# Minibinder trials against a DUF1579 protein

The target is a DUF1579 domain-containing protein from Myxococcia.

Target sequence: MCLTLSGTLNWNDGQQRTFDQIIFSAQGQPVRTRASLMDCYPEEIVDRISFDYKWEENGPTYTVQLRRNGGEFSGSSHTSAGPTNEDIRCRLYRRTDQEILLLGRWIDGKDHFEWRAIIAID

Starting binder sequence: MIKLEIKNKKIRLVSSDDGDEIEAEAKDPSYLKDFVEDLKRFGLIDEKEEKLLNKLVEELKKLLKKLEKVEVKKYFDSVEEAVEYVEKKLEEA

Predicted structure:
Amino acid sequence: MCLTLSGTLNWNDGQQRTFDQIIFSAQGQPVRTRASLMDCYPEEIVDRISFDYKWEENGPTYTVQLRRNGGEFSGSSHTSAGPTNEDIRCRLYRRTDQEILLLGRWIDGKDHFEWRAIIAID
Amino acid sequence: MIKLEIKNKKIRLVSSDDGDEIEAEAKDPSYLKDFVEDLKRFGLIDEKEEKLLNKLVEELKKLLKKLEKVEVKKYFDSVEEAVEYVEKKLEEA
């Protein structure tokens, strides 16, 4: 198991959820340490982002998978039942030495949201 | 408050308001323009700050294009001060 990071998801409709594992990958490999992530400026080296969350406590787990495409990450989510067809995008920023911030768009059918994630790094 | 660091042709820009610091680091200044856009879109800066930060990014582009080696590590109380600093550095180059 690589570096495991938790954080919060916020959408601009007021909804908030948490996750207890996000994985940042560089050169196709999960980043294993805080130093490898933060000392190398994650906005430059990260090429994939993955995290799980639940919308409802007793509902399915959603896995979000994003890949870098230029200056932006994009992708979608899925559950055990298959892909969700969401269009999820973000850019990755650093909040000092202790937090990563994701800012982006989340499109679910005709519903368009702005979302952010704040990820604590130790 | 604005922290500006330039080292090894990389720009690190930190925007701080009410104890919230957000930073971006890039070799390509166009990423910093995306950063400013996101800050505005998410309500982290106002329209005046957006205009000044965009000006700062444009002046930084000119500075890095004009000077082969630039090293900066400066803190500013305002975006205006940061812009003035970079403009002065450009005039001296």

Every structure here is computed, and every statement about binding comes from a prediction of the interface rather than from a measurement.

## Trial 1: Phe35Trp

Phe35Trp makes the design a poorer predicted binder. In the binder's first helix, Phe35 rests against target Tyr93, but with tryptophan there the model cannot place the binder reliably. The larger ring may not fit the space available.

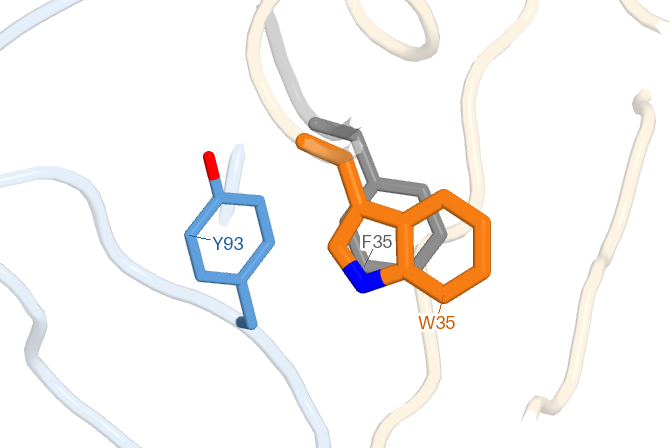
Phe35Trp beside target Tyr93, with the old side chain in gray, the new one in orange and target residues in blue. Throughout, dashed lines are the polar contacts of just the one model drawn; the text counts only contacts that most of the models share.

## Trial 2: Arg41Tyr

With Arg41Tyr, predicted affinity decreases. Binder Arg41, on the same helix, lies against target Glu114 and near the like charge of target Arg105. Tyrosine would remove that repulsion, yet the variant has no dependable pose. A positive charge beside the glutamate may be worth more than the repulsion costs.

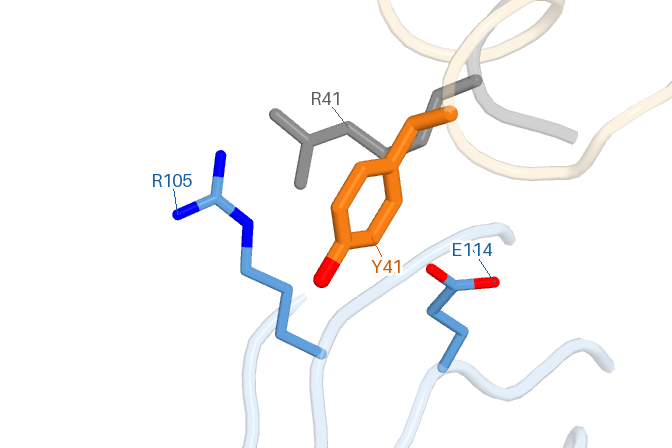
Arg41Tyr with target Arg105 and Glu114.

## Trial 3: Glu23Tyr and Asp38Leu

Together, Glu23Tyr and Asp38Leu are predicted to diminish binding. Glu23, on the binder's third strand, pairs backbones with target Arg94 and forms a salt bridge to it, though it sits near the like-charged target Glu43. On the helix, binder Asp38 bridges to target Arg91 and hydrogen-bonds to target Tyr93.

The variant's placement is uncertain. Removing acids that face arginines is a plausible cause, but neither mutation can be blamed individually.

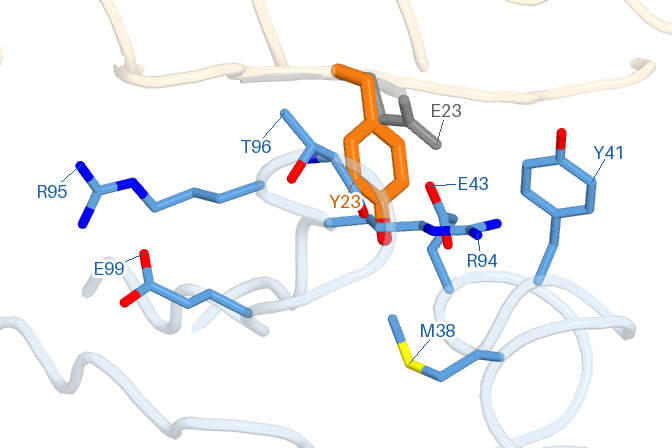
Glu23Tyr laid onto the earlier design's pose, with target residues including Tyr41, Glu43, Arg94 and Arg95.

## Trial 4: Leu44Tyr

Leu44Tyr gives a far better predicted binder. Leu44, in the loop after the binder's first helix, makes no consistent contact with the target. Tyrosine reaches target Leu101 and Leu103 and hydrogen-bonds to target Arg116. A greasy ring with a polar tip seems well matched to this mixed surface, and the variant becomes the running best.

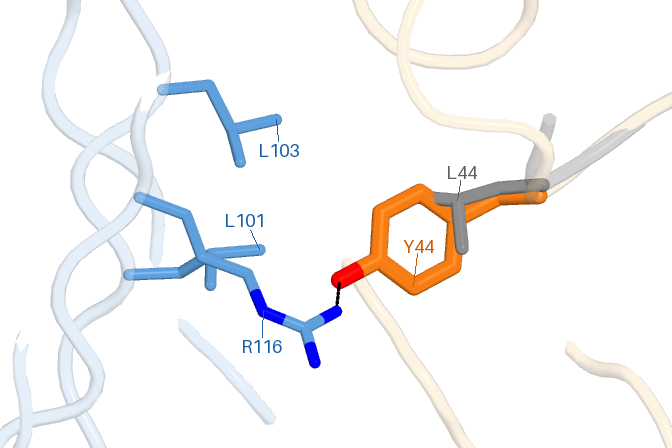
Leu44Tyr with target Leu101, Leu103 and Arg116.

## Trial 5: Lys10Phe and Phe42Leu

Predicted affinity decreases sharply with Lys10Phe and Phe42Leu. On the binder's second strand, position 10 trades a salt bridge to target Glu44 for contact with target Arg94. On the helix, Phe42 covers target Leu103, Gly104, Glu114 and Trp115, whereas leucine keeps only Leu103 and Glu114.

The pose also shifts. Some contacts form elsewhere, but binder Asp20 loses its bridge to target Arg95, and binder Glu23 its backbone pairing with Arg94. Either mutation could be responsible, and neither is kept.

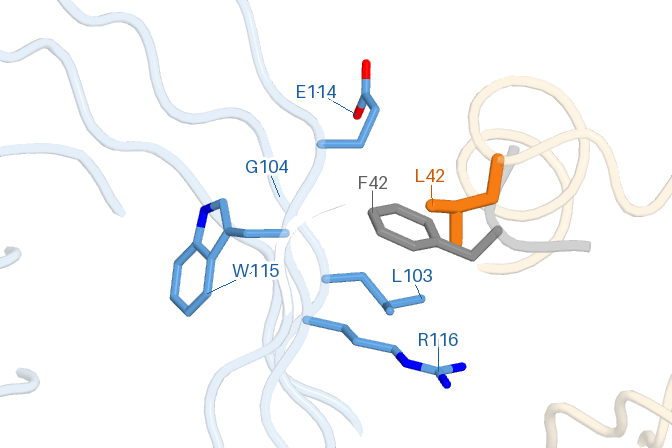
Phe42Leu with target Leu103, Gly104, Glu114, Trp115 and Arg116.

## Trial 6: Glu25Phe

Glu25Phe is predicted to boost binding. Glu25, on the binder's third strand, contacts target Tyr41, and phenylalanine extends that contact to target Pro42. Binder Lys10 meanwhile switches its salt bridge from target Glu44 to Glu43. The ring probably suits the tyrosine and proline, and removing an acid near the target's glutamates may also help. Phe25 joins Tyr44 in the running best.

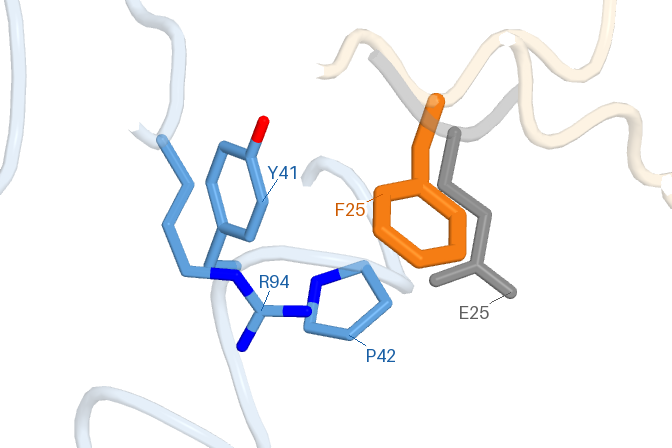
Glu25Phe with target Tyr41, Pro42 and Arg94.

## Trial 7: Lys10Leu

Lys10Leu leaves predicted affinity essentially unchanged. The binder gives up Lys10's salt bridge to target Glu43, and leucine leans on target Pro42 instead. Binder Lys27 picks up a bridge to Glu43, which may offset the loss, while binder Arg41 comes near the like charge of target Arg91. The running best keeps Lys10.

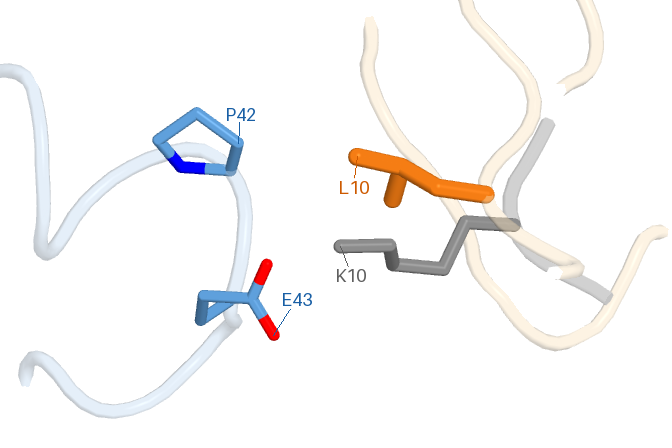
Lys10Leu with target Pro42 and Glu43.

## Trial 8: Ile22Arg and Lys27Arg

With Ile22Arg and Lys27Arg, the design is more likely to bind, by the model. On the binder's third strand, Ile22 sits against target Leu101, whereas arginine only grazes target Arg94, Arg95 and Leu101. Binder Tyr44 also loses touch with Leu101.

In the loop at position 27, lysine's hydrogen bond to the backbone of target Glu43 gives way to an arginine salt bridge with that residue, and a backbone hydrogen bond to target Glu44 persists. The bridge is the more obvious source of the gain, but the trial does not separate the mutations. Both are carried forward.

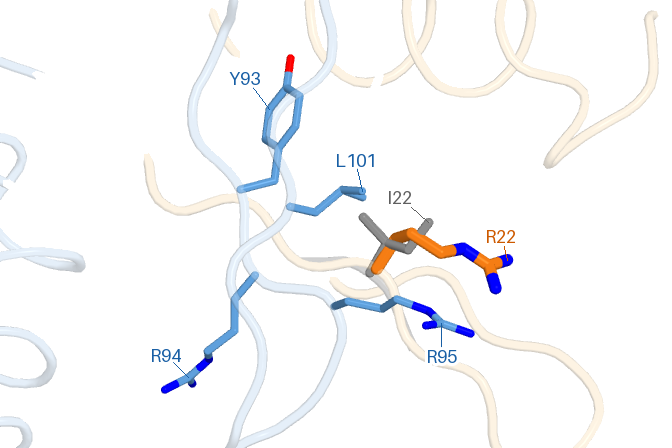
Ile22Arg with target Tyr93, Arg94, Arg95 and Leu101.

## Trial 9: Phe35Lys

Phe35Lys yields a much poorer predicted binder. The mutation removes the ring that meets target Tyr93, and the model no longer settles on a pose. Since tryptophan also fares poorly here, the site appears to favor a nonpolar side chain of about phenylalanine's size.

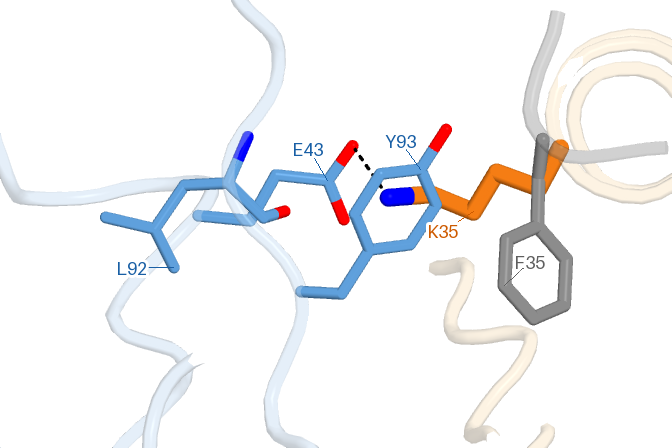
Phe35Lys with target Glu43, Leu92 and Tyr93.

## Trial 10: Tyr31Leu

Predicted affinity decreases with Tyr31Leu. In the running best, Tyr31 of the binder's first helix lies against Gly71 in a target loop, which leucine only brushes. Glycine leaves its backbone exposed, and a long, flat ring probably covers it better than a shorter, branched side chain.

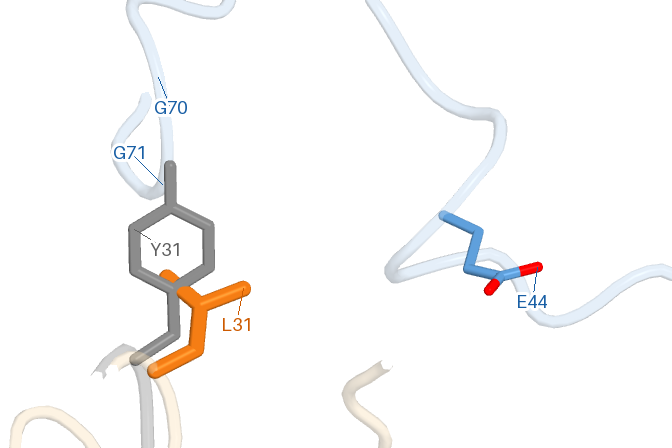
Tyr31Leu with target Glu44, Gly70 and Gly71.

## Trial 11: Lys10Leu

Tried on the current running best, Lys10Leu is predicted to diminish binding. As in trial 7, leucine contacts target Pro42 and the lysine's bridge to target Glu43 disappears. This time binder Arg27 already bridges to Glu43, and no new contact makes up the loss. That may be why the same mutation is neutral in one background and costly in another.

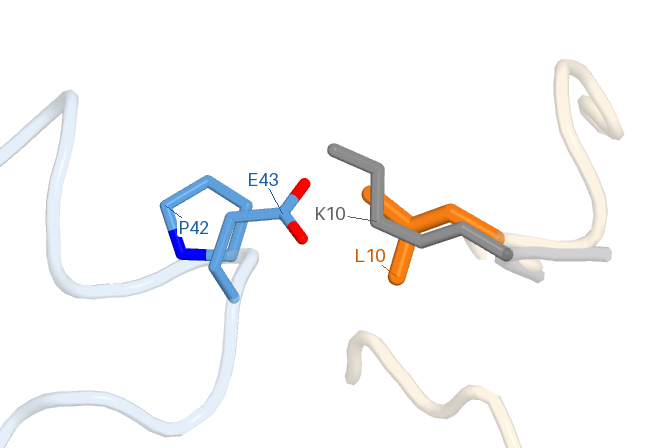
Lys10Leu with target Pro42 and Glu43.

## Trial 12: Ala24Phe

Ala24Phe makes the design far less likely to bind, by the model. Ala24 tucks against target Tyr93 from the binder's third strand, right beside the backbone pairing at Glu23. With phenylalanine, no trustworthy pose emerges. The strands probably approach too closely to admit a large ring.

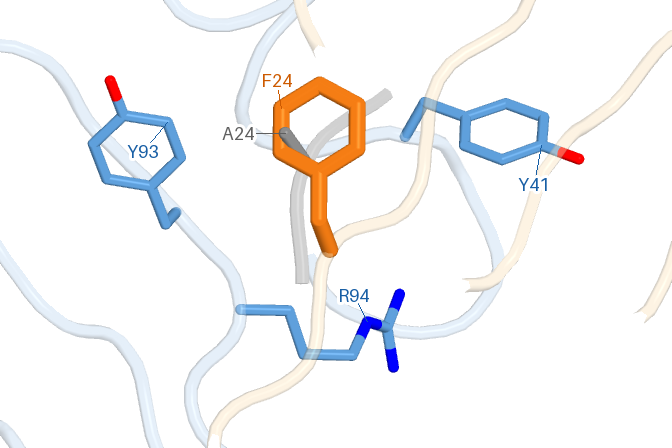
Ala24Phe with target Tyr41, Tyr93 and Arg94.

## Trial 13: Asp20Ser

Asp20Ser is predicted to diminish binding greatly. Asp20, on the binder's third strand, forms a salt bridge with target Arg95, while serine makes only glancing contact. No other contact changes, which suggests that this charge pair is an important anchor.

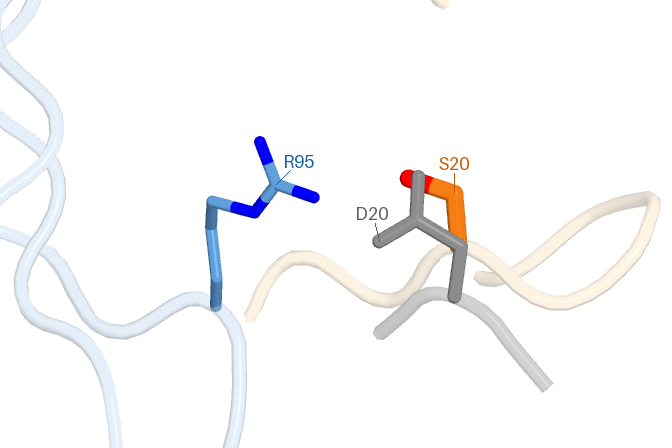
Asp20Ser with target Arg95.

## Trial 14: Tyr31Glu

The design is a much poorer predicted binder with Tyr31Glu. Tyrosine's contact with target Gly71 goes, and glutamate finds no stable partner. Binder Arg12 and Phe25 gain contacts, but the bridges from binder Lys10 to target Glu43 and from binder Glu23 to target Arg94 break. Like leucine, glutamate lacks the ring, and its charge near the target's acidic residues may add a further penalty.

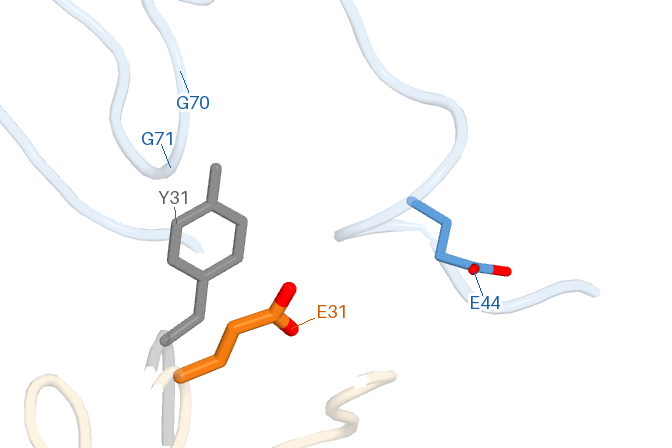
Tyr31Glu with target Glu44, Gly70 and Gly71.

## Trial 15: Tyr44Leu

Predicted affinity decreases steeply with Tyr44Leu, which restores the starting residue. The binder loses tyrosine's contact with target Leu103 and its hydrogen bond to target Arg116, and leucine again fails to engage. A new backbone hydrogen bond between binder Glu21 and target Arg95 evidently does not compensate. This mirrors trial 4, and Tyr44 stays.

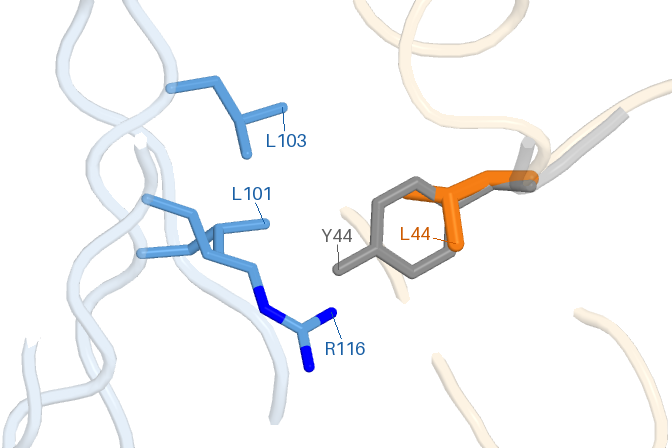
Tyr44Leu with target Leu101, Leu103 and Arg116.

## Trial 16: Arg27Gln

Arg27Gln leaves the design less likely to bind, by the model. Glutamine rests on target Glu44 but has neither arginine's bridge to target Glu43 nor its backbone hydrogen bond to Glu44. Binder Lys10 moves its own bridge from Glu43 to Glu44, and binder Phe25 slips off target Pro42. A positive charge here seems to help hold this edge of the interface, so Arg27 stays.

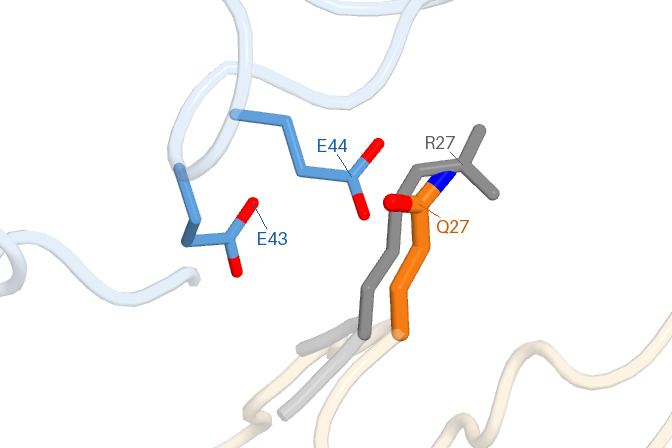
Arg27Gln with target Glu43 and Glu44.

## The best design and what the target favors

The best design is the one from trial 8, carrying Ile22Arg, Glu25Phe, Lys27Arg and Leu44Tyr. It is a far better predicted binder than the start, and its interface is modelled with confidence.

Final binder sequence: MIKLEIKNKKIRLVSSDDGDEREAFARDPSYLKDFVEDLKRFGYIDEKEEKLLNKLVEELKKLLKKLEKVEVKKYFDSVEEAVEYVEKKLEEA

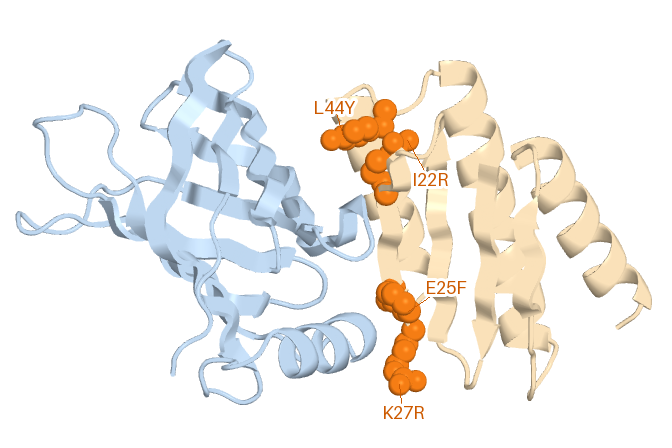
The final complex, with the target in pale blue, the binder in pale orange and side chains that differ from the start as orange spheres.

The predictions favor a binder that pairs a strand with the target's backbone at Arg94 and lays a helix across Tyr93 and Leu103. Aromatic side chains carry much of this interface. The strongest case is binder Tyr44, which reaches target Leu103 and Arg116. Binder Phe25 covers target Tyr41 and Pro42, binder Tyr31 meets target Gly71, and binder Phe35 meets target Tyr93. Binder Phe42 spans the patch around target Leu103 and Trp115, though it is never changed alone.

Charges are favored where they complement the local surface. Binder Asp20 faces target Arg95, while binder Lys10 and Arg27 face target Glu43, and binder Arg41 pairs with target Glu114. Binder Glu23 bridges to target Arg94, and binder Asp34 and Asp38 to target Arg91, but their individual contributions are untested, as is that of binder Arg22.

The predictions disfavor extra bulk at binder positions 24 and 35, where alanine and phenylalanine appear to fit closely against target Tyr93. They also disfavor replacing the rings at 31, 35 and 44 with aliphatic or charged side chains, and, in the best design, neutralizing the charges at 10, 20 or 27.